# Fitting an antibody to a ribonuclease P protein

The site on this target, the protein component of ribonuclease P from Actinomycetota, mixes small side chains with charged ones. Alanines, threonines and glutamates line its helices, next to a glycine-rich loop. A binder has to cover the nonpolar patches while paying for any polar group it takes away from water.

Target: MAGPGEGNPSRPRRKRRRLSRSGEFDKVYREGKSHASRHLVVYSFPRTGDGEEPRLGISVGRKVGGAVDRNRVKRLLREAFWATVGELPTGYDFVIVARPAAGALAAEEGERGIATALAEVLEGAGLAGGAPS

Starting antibody Fv: VH: QVQLKQSGPGLVQPSQSLSITCTVSGFMLVLANIHWVRQSPGKGLEWLGVIKFVGSTLYNTPFTSRLSINKDNSKSQVFFKMNSLQSNDTAIYYCARFVQGAGTLKVYWGQGTLVTVSA VL: DILLTQSPVILSVSPGERVSFSCRASQSVSNYLHWYQQRTNGSPRLLIKYATTLDSGIPSRFSGSGSGTDFTLSINSVESEDIADYYCQQHYSQRYTFGAGTKLELK

Structure prediction before any mutation:
Amino acid sequence: MAGPGEGNPSRPRRKRRRLSRSGEFDKVYREGKSHASRHLVVYSFPRTGDGEEPRLGISVGRKVGGAVDRNRVKRLLREAFWATVGELPTGYDFVIVARPAAGALAAEEGERGIATALAEVLEGAGLAGGAPS
Amino acid sequence: QVQLKQSGPGLVQPSQSLSITCTVSGFMLVLANIHWVRQSPGKGLEWLGVIKFVGSTLYNTPFTSRLSINKDNSKSQVFFKMNSLQSNDTAIYYCARFVQGAGTLKVYWGQGTLVTVSA
Amino acid sequence: DILLTQSPVILSVSPGERVSFSCRASQSVSNYLHWYQQRTNGSPRLLIKYATTLDSGIPSRFSGSGSGTDFTLSINSVESEDIADYYCQQHYSQRYTFGAGTKLELK
Repeated sequence: MAGPGEGNPSRPRRKRRRLSRSGEFDKVYREGKSHASRHLVVYSFPRTGDGEEPRLGISVGRKVGGAVDRNRVKRLLREAFWATVGELPTGYDFVIVARPAAGALAAEEGERGIATALAEVLEGAGLAGGAPS
Repeated sequence: QVQLKQSGPGLVQPSQSLSITCTVSGFMLVLANIHWVRQSPGKGLEWLGVIKFVGSTLYNTPFTSRLSINKDNSKSQVFFKMNSLQSNDTAIYYCARFVQGAGTLKVYWGQGTLVTVSA
Repeated sequence: DILLTQSPVILSVSPGERVSFSCRASQSVSNYLHWYQQRTNGSPRLLIKYATTLDSGIPSRFSGSGSGTDFTLSINSVESEDIADYYCQQHYSQRYTFGAGTKLELK
């Protein structure tokens, strides 16, 4: 069994980072670039401080569904984002907003549907080209 | 767990085409870049190309005219095709996934496909 | 393309000796330089990532140094199991490249 922290034993591998404050979300919304697709909106903003590790915020509004549905969409988006983060530009913060159609997508197609929607919005945003990490 | 399984070994006549299928599991292909690398006695390890998660491809320059990589996300399969093989194309061919980020790197290799180009 | 030049082509050493492998890039790759070991009939094995960091499970006798264009892999006391080919690889560019390799053999 291998977990993310099993790389170098003397320095645990860094875990996924989250945008956790409303001010951090607001900065990405206010100053970032955005691209919308049928199911998702992605915002990206180059970070001005230290650190090159991306941070992720996820917003899933009530129009997506009930609490169970919203938590499922949020979990699937988080898992999909971190599965592909190595292919994205370094030194950026990202916010992913689930549009109402994402609820039906998750219910009907599960993790595959959400992953496909994420790949599409990232490509539409010009983020699929990647930079060295 | 992450696995990449390649189609079996191949004997290829000169000037014919090589086709290898890489079937992946433990991750979603729609979110992954898949690289191809070969190892030959004369040149060691040689990067051949990549199919990016969005479906676009990038090939090592000498192979641009004869290499084609495609995929089917729903089948979790990547299709490698190289045309006009000659004897110096005899090598072990690998598909691979490089998972990188913030100072981390994990590389998952297929088991390799030995390709022999007969004289 | 970014060329990676490895030297020497062959290293012949006795068990217990310290050995160093050189990799020079044709342009800066920052620290996006990695080292692999490949034994006969084996898949490439990641040894050192990002120039200096040992991968999980790699013995501490291996170390890496350098940045930019000049990089070194070292084994501080060679063991018989270290007999293999060693490759550097960069991913600074989306067009990855490998060096041509250095063969380590015992005298």

All structures and outcomes here are predictions from a structural model, and none has been checked by experiment. Numbering runs sequentially along each chain. Binder residues and mutations carry VH or VL, and unlabelled residues are the target's.

At the start, CDR-H1 lies against T84, E111, A115 and T116, while CDR-H2 spans E87, A119, E123 and A128. CDR-H3 meets G86, and VL reaches the loop at G129 and P132.

## 1. VH L31P

Here's what VH L31P does to this binder: it sharply lowers predicted affinity. The leucine in CDR-H1 rests against A80, T84 and A115, and its backbone hydrogen-bonds to T84. With proline, the model cannot place the antibody reliably. Proline restricts backbone geometry, so it may distort the loop. The starting design stays.

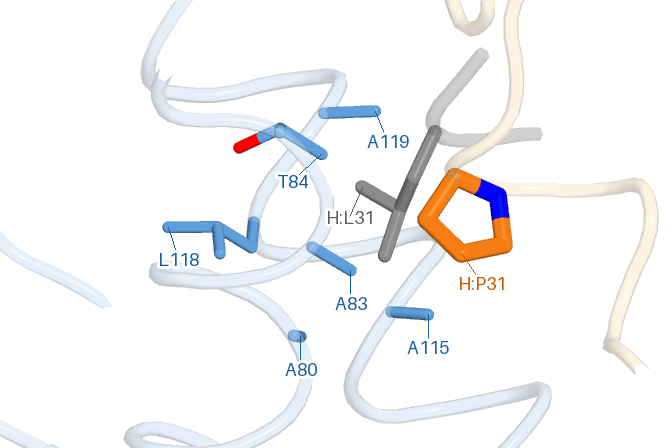
VH L31P near target A80, T84 and A115, with the old side chain in gray, the new one in orange and target residues in blue. Dashes in these pictures mark polar contacts in a single prediction; a bond that most other predictions lack is treated as absent in the text.

## 2. VH K52R

The VH K52R variant is predicted to bind about as well as the starting design. The lysine in CDR-H2 only grazes A128 and G129, and arginine grazes just G129. The antibody moves and VH V30 loses touch with T116. Keeping the charge at such a marginal position seems to matter little, and lysine stays.

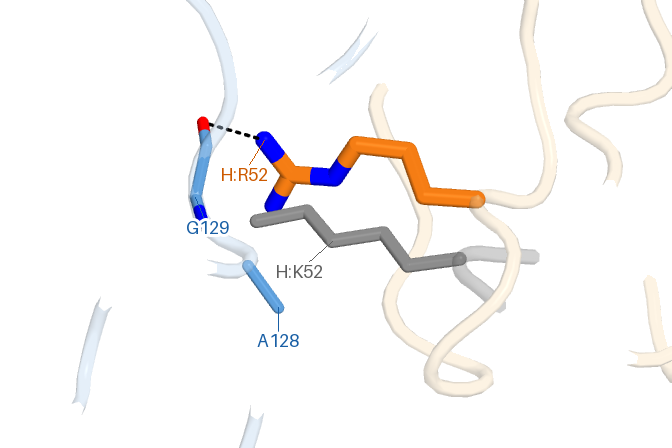
VH K52R beside target A128 and G129.

## 3. VH F53Y

According to the structural model, VH F53Y decreases binding. The phenylalanine in CDR-H2 contacts E87, A119, L122 and A128, but tyrosine, in a shifted complex, keeps only A119 and A128. Its hydroxyl adds length and gains no hydrogen bond, which probably suits this partly nonpolar spot poorly. The mutation is dropped.

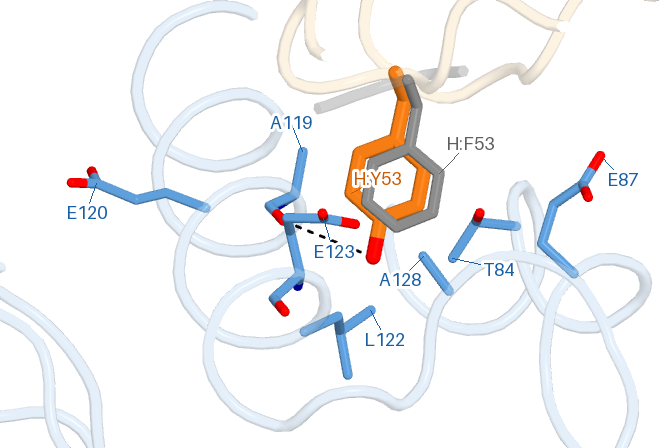
VH F53Y among target E87, A119, L122 and A128.

## 4. VH M28I

VH M28I keeps predicted affinity about unchanged. Methionine and isoleucine both lie against E111 and A115, so either hydrophobic shape appears adequate at this CDR-H1 position. Methionine is retained.

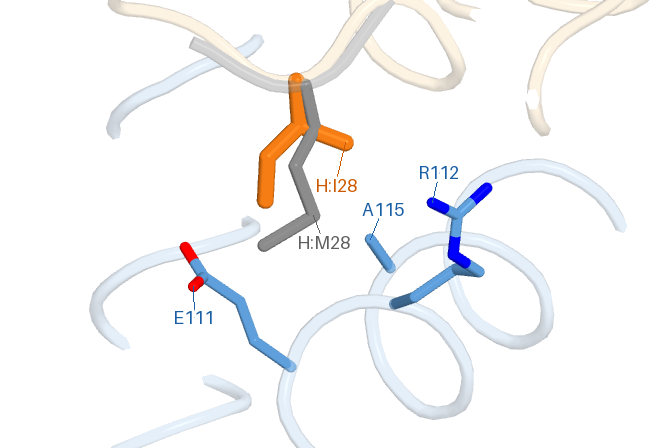
VH M28I near target E111, R112 and A115.

## 5. VH L31F

The VH L31F variant is expected to bind far worse. Leucine's contacts with A80, T84 and A115 give way to a complex with no dependable arrangement. A rigid aromatic ring may be too bulky so close to the target's helices. The starting design remains the best so far.

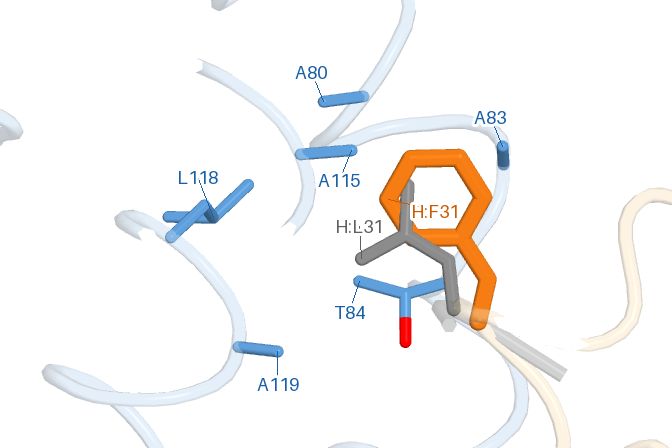
VH L31F near target A80, T84 and A115.

## 6. VH L31T

In the structural model, VH L31T increases binding. Threonine gives up leucine's contacts, including the backbone hydrogen bond to T84, and sits against A83. The antibody repositions, bringing VH F53 onto T84.

That hydrogen bond therefore looks dispensable. A plausible reading of this position is that a smaller side chain lets the surfaces settle together, provided it leaves the backbone freer than proline does. This variant becomes the best design so far.

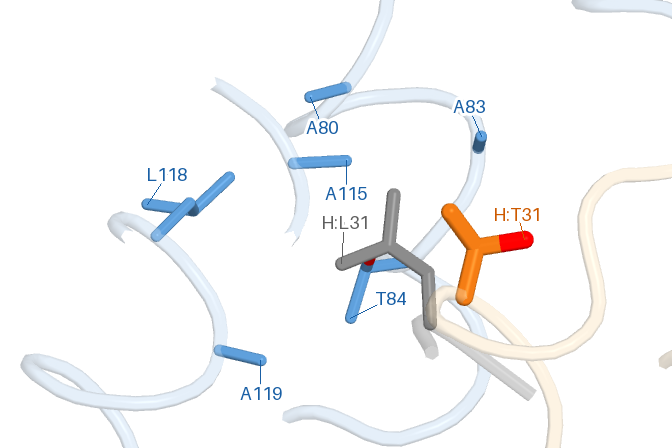
VH L31T near target A80, A83, T84 and A115.

## 7. VH V54N

Here's what VH V54N does: it greatly lowers predicted affinity. In the best design so far, this CDR-H2 valine touches A119, E123 and A128. Asparagine loses A119, and as the complex rearranges, VL Y32 parts from P132. A polar amide is likely a poor substitute for valine's methyl groups against alanine. Valine stays.

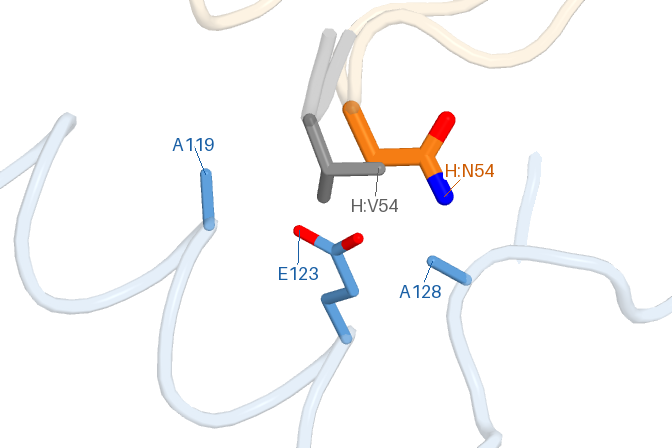
VH V54N beside target A119, E123 and A128.

## 8. VH Q100N

The VH Q100N variant is modelled to bind about as well as the best design so far. The CDR-H3 glutamine now hydrogen-bonds to the backbone of G86, whereas the shorter asparagine hardly reaches that residue. The bond apparently contributes little net energy, perhaps because water can replace it. The mutation is not kept.

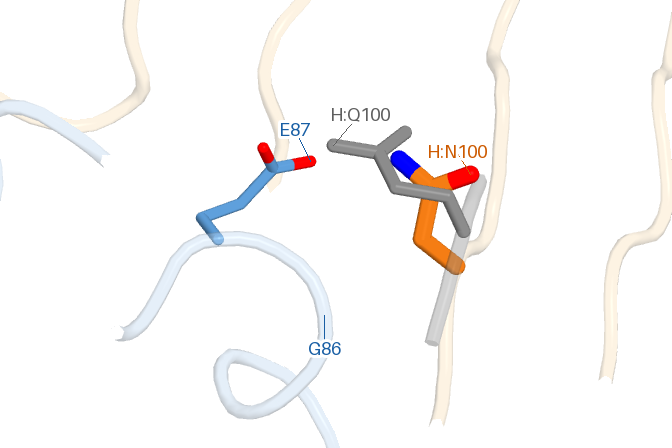
VH Q100N near target G86 and E87.

## 9. VH Q100K

According to the structural model, VH Q100K greatly increases binding. In place of glutamine's hydrogen bond, lysine lies along G86 and forms a salt bridge with E87, and the antibody adjusts its position. Since the two neutral amides perform alike, the gain probably comes from a positive charge long enough to reach the glutamate. The best design so far now carries VH L31T/Q100K.

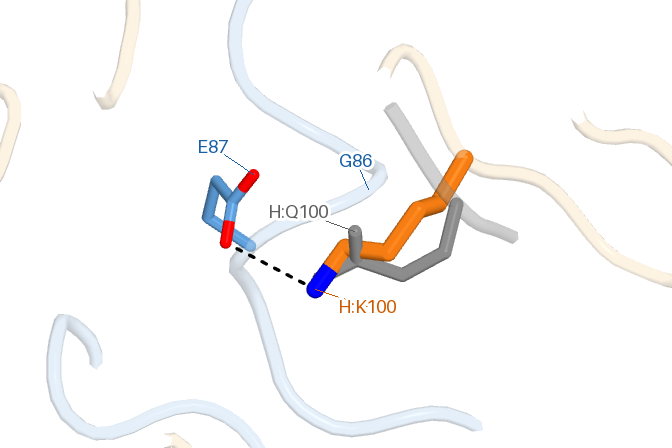
VH Q100K near target G86 and E87.

## 10. VH V30Y

VH V30Y lowers predicted affinity by a large margin. The CDR-H1 valine sits on A115 and T116, while tyrosine trades T116 for R112. The binder is displaced, with VH M28 losing R112 and A115, and VH T31 losing T84. The large ring seems to pry its neighbours away from the helices, and valine is retained.

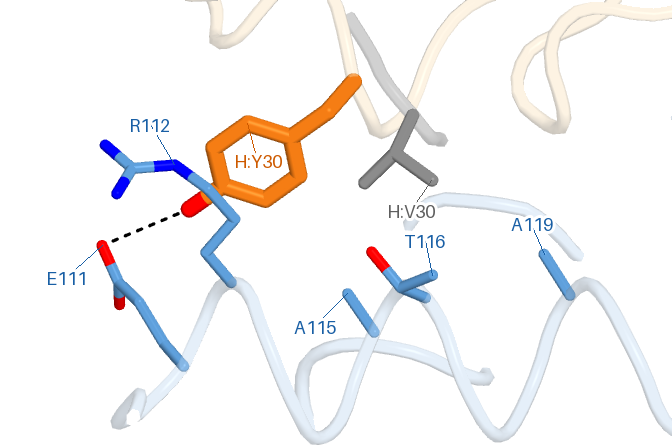
VH V30Y near target R112, A115 and T116.

## 11. VH Y108F

The VH Y108F variant has about the same predicted affinity as the best design so far. Neither ring makes lasting contact with the target from this CDR-H3 position, so removing the hydroxyl presumably has little to disturb. Tyrosine stays.

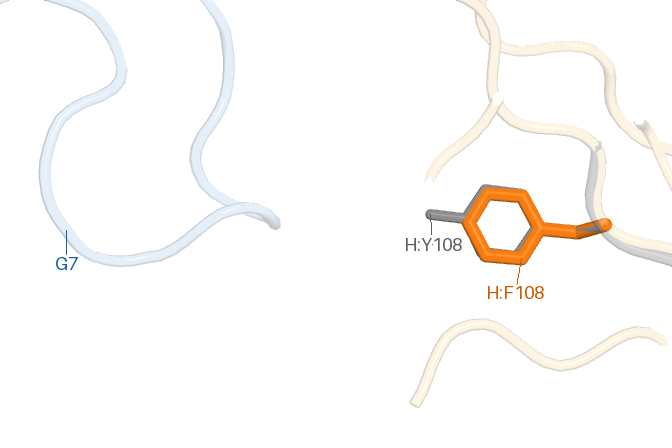
VH Y108F, with target G7 drawn.

## 12. VH F98W

The structural model indicates that VH F98W leaves binding essentially unaffected. Both rings only brush E87 from CDR-H3. The complex shifts, but the larger indole gains no contact, and the mutation is not carried forward.

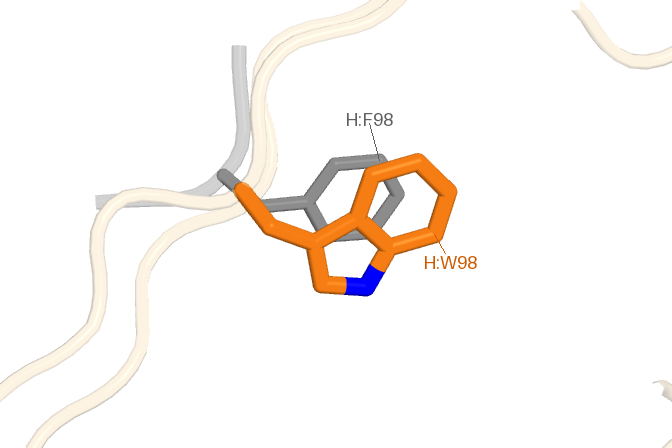
VH F98W, with no target residue close enough to be drawn.

## 13. VH F53L

Here's what VH F53L does to this binder: it raises predicted affinity. Leucine keeps phenylalanine's contacts with T84, A119 and A128, gives up E87 and L122, and adds a backbone hydrogen bond to E123. In the adjusted complex, VH N33 hydrogen-bonds through its own backbone to E87 and also bonds to the backbone of A128. VH V54 exchanges A128 for E120.

Tyrosine was larger and fared worse, so a more compact hydrophobic side chain may be what allows these polar partners to meet. VH L31T/F53L/Q100K becomes the best design so far.

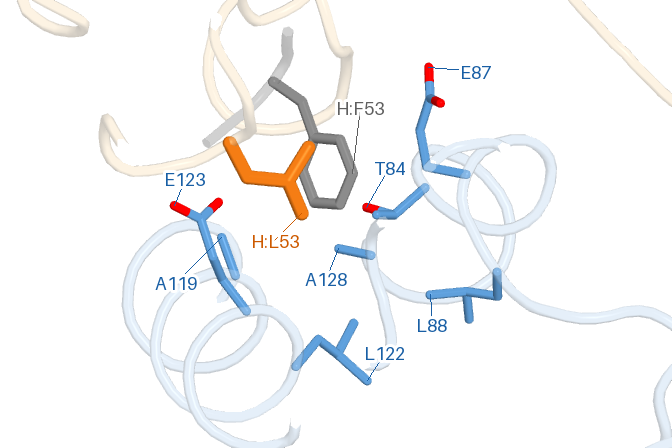
VH F53L among target T84, E87, A119, E123 and A128.

## 14. VH L53P

The VH L53P variant is predicted to bind far worse. Proline keeps only a faint contact with A119, losing T84, A128 and the hydrogen bond to E123. As the antibody moves, the newly gained bonds of VH N33 disappear. VH T31 swaps its packing against T84 for a backbone hydrogen bond, and VH R97 bonds to the backbone of A83, but these do not compensate.

Shrinking this residue apparently helps only while it still fills the space and preserves the backbone's bonding, and proline has no amide hydrogen to donate. Leucine stays.

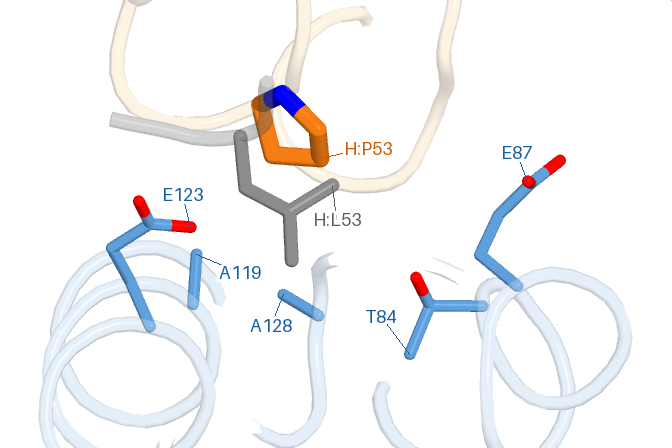
VH L53P near target T84, A119, E123 and A128.

## What this target wants

The best design overall is VH L31T/F53L/Q100K, with a confidently modelled interface and far better predicted binding than the start.

Final sequence: VH: QVQLKQSGPGLVQPSQSLSITCTVSGFMLVTANIHWVRQSPGKGLEWLGVIKLVGSTLYNTPFTSRLSINKDNSKSQVFFKMNSLQSNDTAIYYCARFVKGAGTLKVYWGQGTLVTVSA VL: DILLTQSPVILSVSPGERVSFSCRASQSVSNYLHWYQQRTNGSPRLLIKYATTLDSGIPSRFSGSGSGTDFTLSINSVESEDIADYYCQQHYSQRYTFGAGTKLELK

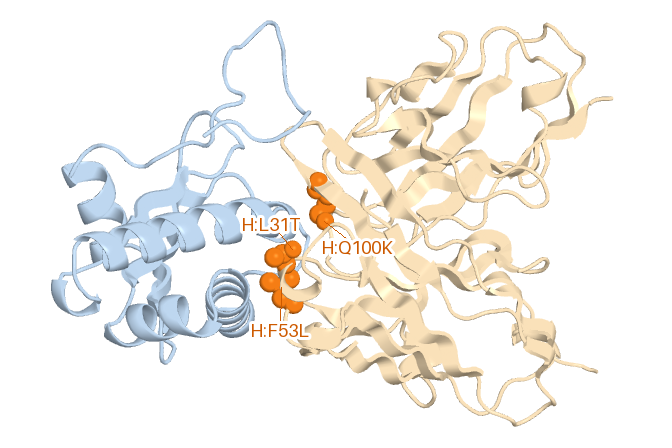
The whole final complex, with the target in pale blue, the binder in pale orange and the side chains that differ from the start as orange spheres.

The predictions favor compact side chains against the helices: valine at VH 30 over A115 and T116, threonine at VH 31 against A83 and T84, leucine at VH 53 among T84, A119 and A128, and valine at VH 54 on A119. They also favor a long, positively charged lysine at VH 100 to pair with E87.

Hydrogen bonds surround this core in the final model. VH N33 engages E87 and A128, VH 53 to 56 gather around E123, and VH N73 bonds to R112. VL Y32, VL Q94 and VL Y96 meet the loop from G129 to P132. Apart from VH 53 and 54, these positions were not varied, so their individual worth is unknown.

Conservative swaps at VH 28, 52, 98 and 108 make little predicted difference. The predictions argue against aromatic bulk at VH 30, 31 and 53, proline at VH 31 and 53, and a polar amide at VH 54.